Target, an HTH marR-type domain-containing protein from Actinomycetes: MRRDARGRAWETYFVTTARLTNAIEAALKAECHVTQPEYNVLLQVARAGDEGIRPSALAHEVVFSPSRLTHTVNRLVSRGYVERTTCVGDGRGGLILMTDAGKKFFEKAADVHREVVREIVLNDLSVEEITVLNEVFGRIARRIDDHMA
Starting binder, a minibinder of 94 residues: SSAEELKREFFDAMMELFSPPLRKVERLAKNGNEKAKDVLETYEEVKGSYEDEPNGPLELVQVFFKLIDILKDAGDPDAEDAYERAEELVGEFF

In silico complex, binder last:
Amino acid sequence: MRRDARGRAWETYFVTTARLTNAIEAALKAECHVTQPEYNVLLQVARAGDEGIRPSALAHEVVFSPSRLTHTVNRLVSRGYVERTTCVGDGRGGLILMTDAGKKFFEKAADVHREVVREIVLNDLSVEEITVLNEVFGRIARRIDDHMA
Amino acid sequence: SSAEELKREFFDAMMELFSPPLRKVERLAKNGNEKAKDVLETYEEVKGSYEDEPNGPLELVQVFFKLIDILKDAGDPDAEDAYERAEELVGEFF
């Protein structure tokens, strides 16, 4: 199949981001004994803050099947990093919240994640390259919003 | 249905692409390479969950590159060609 410059750019982006994800997970596993699924869940629970997040909303945010979300949350509960609230007689169901141990663990894992991104992606970019990156992805984000309207 | 059909077609194409590097990684694992053993476990998990996971196609691409990285670290001369073939396949589906 013939590839033009636009097609090559898309393929490079897609493949490179897949490889970057693998490098980040390797660091997270080595430094923190956490998988990418576990890290992604912790990130979204941290973003939800003290209000917590419903399991269905969490699955949507991390783009997991309900089964994978349940399994991942169960592992994080057993490790002491998140907890479920339970409301007797309430049809709303529980929320998922970060524990104090989870917050401390996530801060360490986020530091590892940040350092890998800095080392692999950010350290070698010029100011011009950073500007272009922000402009390109800013336009893409707006186009996504327009498609979702 | 056309989205589910495309997802299944991508799976089949990736399995065909996986076959030669997978056999090489299996040989490395059998000979004591621990990283090869870990990647093969990940491969089986990703394969088994593919139909259920919205991100199954992305996960499959990720594990394919893990296989190729094992081969590259082992000095396999075909590793770069495998990267190029993966790029071509991605361009056909995405």
């Amino acid at each position: 199949m013939r590839r033009d410059a636009r097609g090559r750019a898309w393929e490079t982006y897609f493949v490179t981001t897949a490889r970057l994800t693998n490098a980040i997970e390797a660091a997270l596993k080595a430094e923190c004994h956490v998988t990418q699924p576990e890290y992604n869940v912790l990130l979204q629970v941290a973003r939800a803050g003290d209000e917590g997040i419903r399991p269905s909303a969490l699955a949507h945010e991390v783009v997991f099947s309900p089964s994978r979300l349940t399994h991942t949350v169960n592992r994080l509960v057993s490790r002491g990093y998140v907890e479920r609230t339970t409301c007797v007689g309430d049809g709303r169901g529980g929320l998922i919240l970060m524990t104090d141990a989870g917050k401390k663990f996530f801060e360490k894992a986020a530091d590892v994640h940040r350092e890998v991104v800095r080392e692999i992606v950010l350290n070698d970019l010029s100011v011009e390259e950073i500007t272009v990156l922000n402009e390109v992805f800013g336009r893409i984000a707006r186009r996504i919003d327009d498609h979702m309207a | 249905s056309s989205a589910e059909e495309l997802k299944r077609e991508f799976f089949d194409a990736m399995m065909e692409l996986f076959s030669p590097p997978l056999r090489k990684v299996e040989r490395l694992a059998k000979n004591g390479n621990e990283k090869a053993k870990d990647v093969l476990e990940t491969y089986e998990e990703v394969k088994g969950s593919y139909e259920d996971e919205p991100n199954g196609p992305l996960e499959l691409v990720q594990v394919f590159f893990k296989l190729i990285d094992i081969l590259k670290d082992a000095g396999d001369p075909d590793a770069e060609d495998a990267y190029e073939r993966a790029e071509e396949l991605v361009g056909e589906f995405f």

The binder sits mainly against a helical stretch of the target running from Arg8 to Glu25. Phe14, Val15 and Ala18 offer greasy surface there, while Glu11, Arg19, Asn22 and Glu25 add charge and polarity. Beside it lies a second patch, made of the loop residues Val63, Phe64 and Ser65 and the helix residue Arg68. The binder meets the first region with its third and fourth helices and its C-terminal tail. It meets the second with the loop around Glu53, and with Glu59 from the third helix.

Every structure and every binding outcome described here comes from a prediction model, not from a laboratory measurement, so whether any of these designs really binds is unknown. Each candidate below alters the best design found up to that point, called the running best.

The first candidate carries p.Leu58Phe and p.Ala86Met. The interaction between the target and this variant benefits greatly in the prediction, and the candidate becomes the running best. Position 58 is on the binder's third helix, where leucine touches only the target's Phe14. Phenylalanine reaches Phe14, Thr17 and Ala18. On the fourth helix, Ala86 has no steady contact, whereas Met86 packs against Val15. Both new side chains are larger and greasy, which probably suits this mostly nonpolar surface, but the two replacements arrive together and their shares cannot be separated.

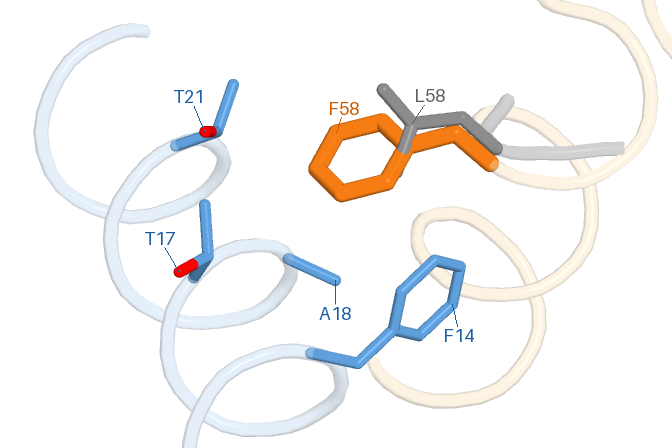
Close-up of p.Leu58Phe, with the old side chain in gray, the new one in orange and the target's Phe14, Thr17, Ala18 and Thr21 in blue. Here and below, any dashes link polar atoms that lie close in one sampled model; some don't hold up in repeat predictions, and the text doesn't count them.

Next, binding is evaluated for p.Glu87Arg, which is predicted to help it further, by a plain margin; this candidate is the new running best. Position 87, on the fourth helix, faces the target's Glu11. The original glutamate sets one negative charge near another. Arginine forms a salt bridge with Glu11 instead, and adds hydrogen bonds to Thr12 and to the backbone of Arg8. It also comes near the positive charge of Arg8, but the likely reason for the gain is that repulsion from Glu11 has turned into attraction.

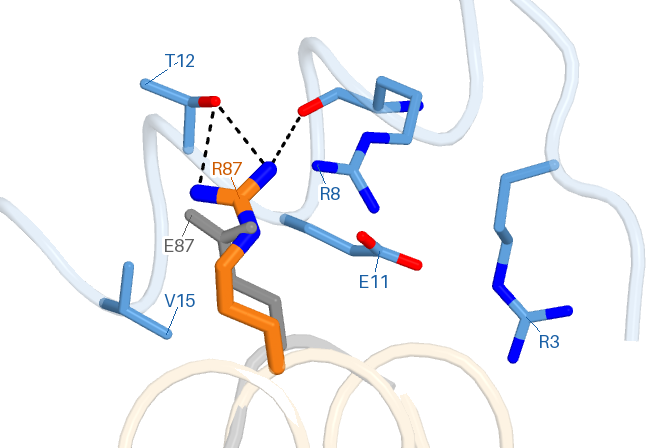
Close-up of p.Glu87Arg, with the target's Arg3, Arg8, Glu11, Thr12 and Val15.

The following candidate replaces the binder's last residue, p.Phe94Leu. According to the prediction, it binds the target about as well as the running best, which stays in place. Phe94 lies against the target's Phe14, and its backbone hydrogen-bonds to Trp10. Leu94 keeps both contacts. Since the backbone bond does not depend on the side chain and leucine is also greasy, it is plausible that little changes.

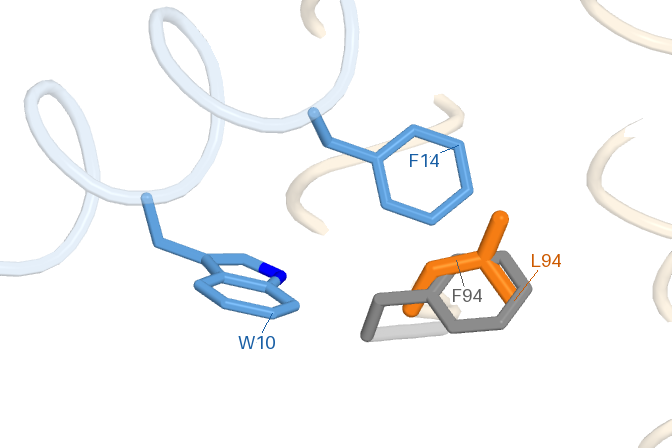
Close-up of p.Phe94Leu, with the target's Trp10 and Phe14.

Now consider p.Phe65Ile on the third helix; relative to the running best, predicted binding deteriorates sharply, and the replacement is dropped. Phe65 packs on the target's Val15, Ala18 and Arg19. The smaller isoleucine keeps Ala18 and Arg19 but gives up Val15. Farther away, the binder's Glu53 loses its hydrogen bonds to Ser65 of the target, though its own residue is untouched. The lost bulk may matter, yet the contacts do not show how it would disturb Glu53.

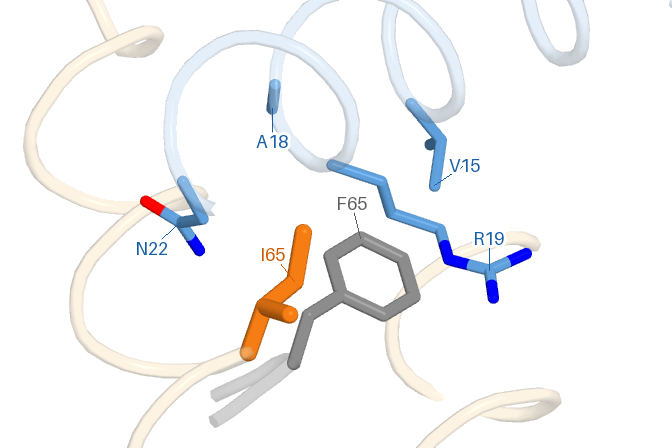
Close-up of p.Phe65Ile, with the target's Val15, Ala18, Arg19 and Asn22.

Three replacements come together in the next candidate: p.Asp52Asn, p.Glu59Arg and p.Arg87Met. The interaction between the target and this variant suffers badly in the prediction, and the running best is kept. Before the change, Asp52 only grazes the target's Ser65, Glu59 forms a salt bridge with Arg68, and Arg87 pairs with Glu11. Afterwards the model settles on no trustworthy arrangement, so there are no new contacts to interpret. One likely contribution is charge: Arg59 would bring a positive group toward the positive Arg68, and Met87 cannot pair with Glu11. Which replacement does most harm remains open.

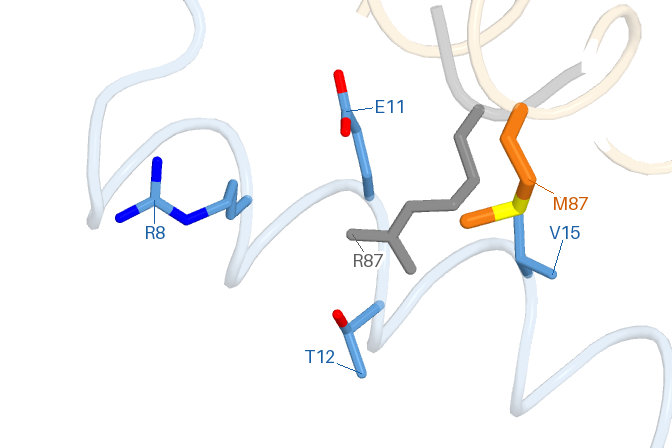
Close-up of p.Arg87Met, with the target's Arg8, Glu11, Thr12 and Val15.

Binding is then evaluated for p.Ser19Glu with p.Phe93Tyr, which is predicted to neither help nor hurt noticeably; the running best stands. Position 19 is on the first helix and position 93 near the end of the fourth. Neither has a steady contact with the target, before or after. That distance probably explains the flat result, even though the binder's Ser49 picks up a hydrogen bond to Arg68.

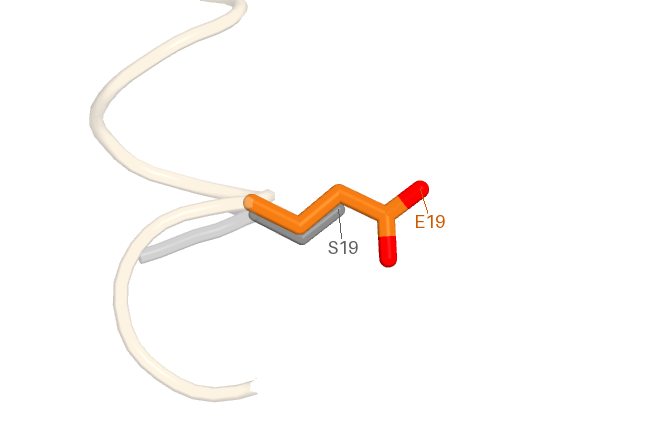
Close-up of p.Ser19Glu, where no target residue is near enough to be drawn.

Another candidate tests p.Asn55Leu, in the loop before the third helix. According to the prediction, it binds the target far worse than the running best, and it is not carried forward. Asn55 makes only slight contact with the target's Val63, and so does Leu55. The greasier side chain therefore gains nothing visible from its greasy neighbor. Glu53 loses its packing on Arg68 and Arg87 its bond to the backbone of Arg8, but these modest shifts do not fully explain so large a drop.

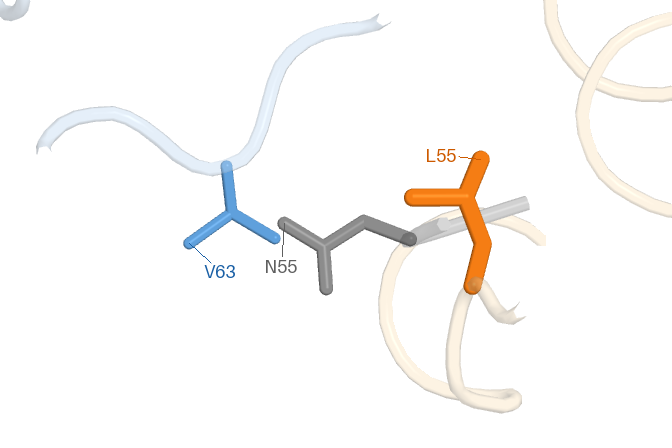
Close-up of p.Asn55Leu, with the target's Val63.

The next replacement, p.Asp52Glu, keeps the charge and lengthens the side chain; relative to the running best, predicted binding deteriorates markedly, so it is set aside. Asp52 only grazes the target's Ser65, while Glu52 packs on it and hydrogen-bonds to it. At the same time, neighboring Glu53 loses its own hydrogen bonds to Ser65 and its packing on Arg68. The longer side chain may be competing for a place that Glu53 already fills.

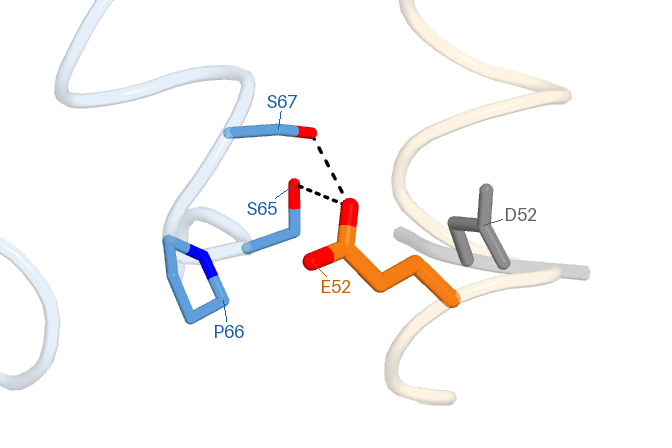
Close-up of p.Asp52Glu, with the target's Ser65, Pro66 and Ser67.

A further candidate combines p.Asn55Tyr, p.Val61Ile and p.Gln62Leu. The interaction between the target and this variant suffers in the prediction, and the running best remains. Tyr55 packs more firmly on the target's Val63, and Ile61 rests on Phe14 just as Val61 does. Gln62 is the position that loses something: its side chain hydrogen-bonds to Asn22 and Glu25, and leucine cannot. Leu62 keeps only the backbone bond to Asn22 and the packing on Ala18, Thr21 and Asn22. Losing those polar bonds is a plausible cause, although the three replacements are not tested apart.

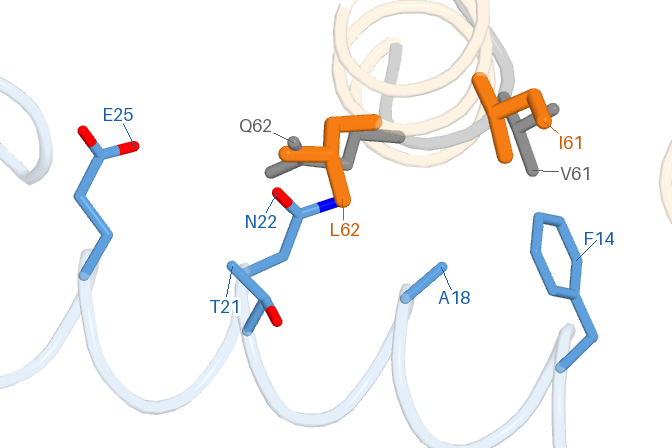
Close-up of p.Gln62Leu and p.Val61Ile, with the target's Phe14, Ala18, Thr21, Asn22 and Glu25.

Position 65 returns with p.Phe65Leu. Binding is evaluated for this candidate, which is predicted to hurt it, so phenylalanine stays. Leu65 still packs on all three of its target neighbors, Val15, Ala18 and Arg19. What disappears is again the set of hydrogen bonds from Glu53 to Ser65, along with its packing on Arg68. The setback may therefore lie more in that loop than at position 65 itself.

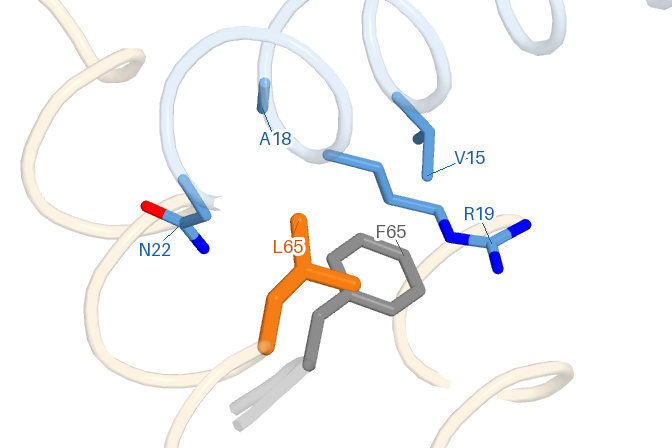
Close-up of p.Phe65Leu, with the target's Val15, Ala18, Arg19 and Asn22.

The next candidate pairs p.Arg87Glu with p.Phe94Asp. According to the prediction, it binds the target far worse than the running best, and neither replacement is kept. Glu87 retains only packing on Val15, losing the salt bridge with Glu11 and the hydrogen bond to Thr12. Asp94 gives up Phe14 and the backbone bond to Trp10, packs on Trp10 instead, and sits near Glu11. Two negative side chains now stand where the target is itself negative, which likely repels, though the pair cannot be split.

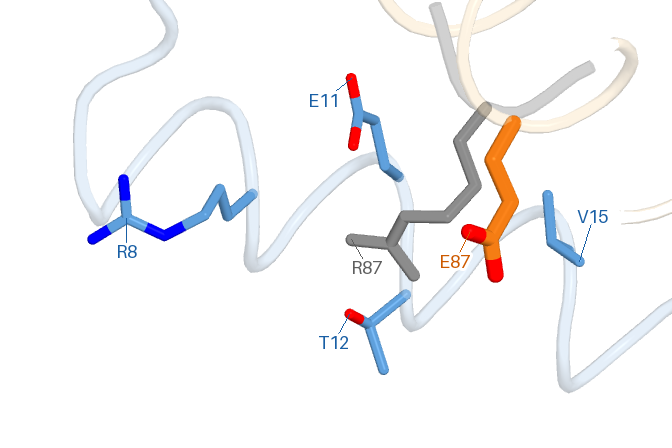
Close-up of p.Arg87Glu, with the target's Arg8, Glu11, Thr12 and Val15.

Three replacements follow: p.Phe18Met, p.Phe65Ile and p.Phe94Leu. Relative to the running best, predicted binding improves plainly, and all three are carried forward. Residue 18, on the first helix, has no steady contact with the target in either form. Ile65 again packs on Ala18 and Arg19 without Val15, but here Tyr83 and Met86 of the binder pack on Val15, and Glu53 keeps its bonds to Ser65. Leu94 holds Phe14 and the backbone bond to Trp10, and Glu88 gains a salt bridge with the target's Arg3. Isoleucine did badly alone, so the benefit seems to depend on the combination; the contacts do not reveal how Met18 takes part.

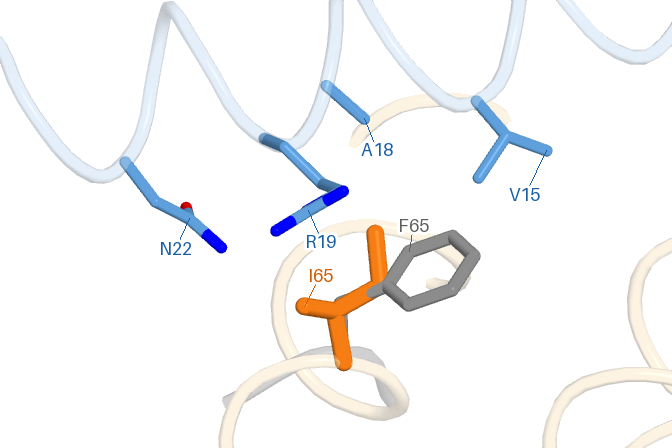
Close-up of p.Phe65Ile, with the target's Val15, Ala18, Arg19 and Asn22.

On this new background comes a candidate with p.Glu53Tyr, p.Glu59Lys and p.Glu84Asn. The interaction between the target and this variant suffers severely in the prediction, and the running best is unchanged. Glu53 hydrogen-bonds to Ser65 and forms a salt bridge with Arg68, while Tyr53 packs on Val63 instead. Lys59 has no steady contact where Glu59 had a salt bridge with Arg68. Glu84 only grazed Arg8, and Asn84 does not hold on to it. Arg68 thus loses both negative partners, a likely cause of the damage, with the individual shares unknown.

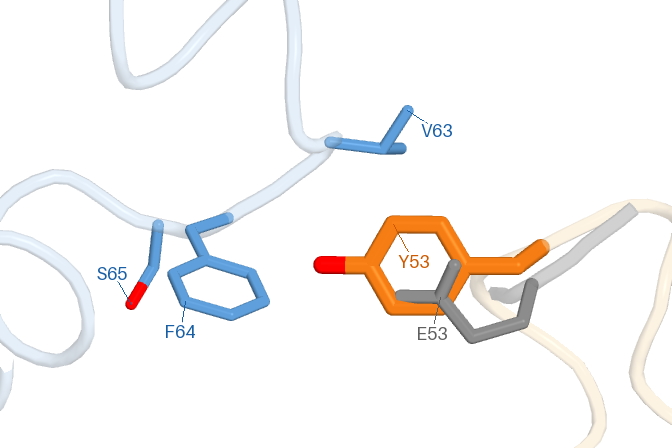
Close-up of p.Glu53Tyr, with the old binder laid onto the new pose and the target's Val63, Phe64 and Ser65.

Binding is evaluated next for p.Glu53Arg alone, which is predicted to hurt it; glutamate is retained. Arg53 loses the contacts with Ser65 and the salt bridge, and places its positive charge near the positive Arg68. Repulsion in place of attraction is the probable reason.

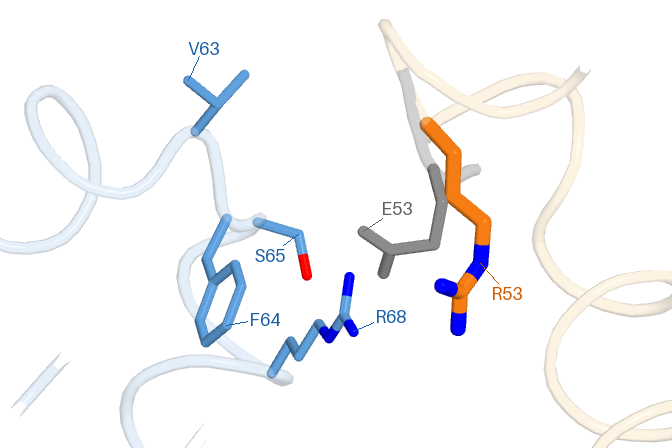
Close-up of p.Glu53Arg, with the target's Val63, Phe64, Ser65 and Arg68.

Last come p.Glu53Leu and p.Gly91Ala. According to the prediction, this candidate binds the target worse than the running best, which survives again. Leu53 merely grazes Arg68, while Ala91, on the fourth helix, packs on Glu11 where Gly91 scarcely reached it. An uncharged side chain cannot replace the salt bridge of Glu53, which probably costs more than the small new contact returns. The salt bridge between Glu88 and Arg3 also disappears, and the two replacements are not separated.

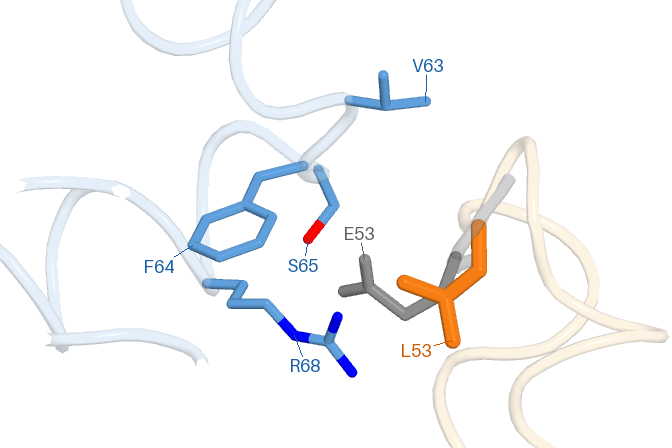
Close-up of p.Glu53Leu, with the target's Val63, Phe64, Ser65 and Arg68.

The best design overall is therefore the candidate with p.Phe18Met, p.Phe65Ile and p.Phe94Leu, built on p.Leu58Phe, p.Ala86Met and p.Glu87Arg. It is predicted to bind far better than the starting design.

Final binder: SSAEELKREFFDAMMELMSPPLRKVERLAKNGNEKAKDVLETYEEVKGSYEDEPNGPFELVQVFIKLIDILKDAGDPDAEDAYERMRELVGEFL

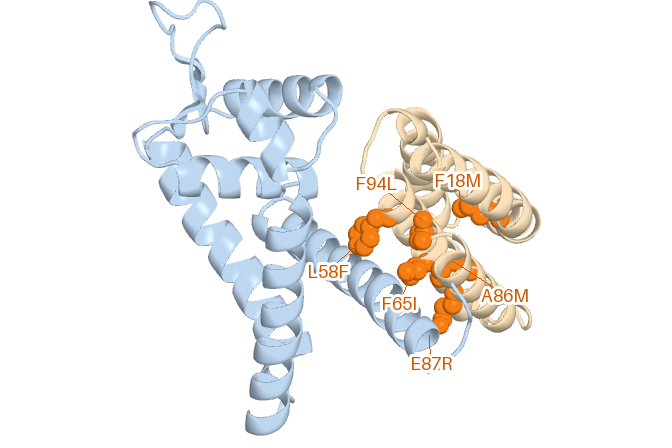
The whole final complex, with the target in pale blue, the binder in pale orange and the side chains that differ from the start as orange spheres.

The predictions favor a binder that matches this target's charges and covers its greasy helix. Arg68 and Ser65 want a glutamate at position 53: arginine fails there alone, and tyrosine and leucine fail in company. Glu59 also pairs with Arg68 and looks worth keeping, though it was only replaced alongside other residues. Glu11 wants a positive partner, and arginine at 87 is the clearest single gain; negative charge facing Glu11 is best avoided.

Along Phe14, Val15 and Ala18, the predictions favor greasy side chains, with phenylalanine at 58 and methionine at 86 supported as a pair. Position 94 accepts phenylalanine or leucine, while aspartate appears only in a failed pair. Gln62 probably earns its place through hydrogen bonds to Asn22. Position 65 depends on its surroundings: isoleucine fails alone yet belongs to the best combination, so it should not be judged in isolation.

In the loop, small changes can be costly. Lengthening Asp52 or making Asn55 greasy is predicted to hurt badly, even where contact with the target is kept or gained. An added contact is no guarantee of better binding if it comes at the expense of those already holding the interface together.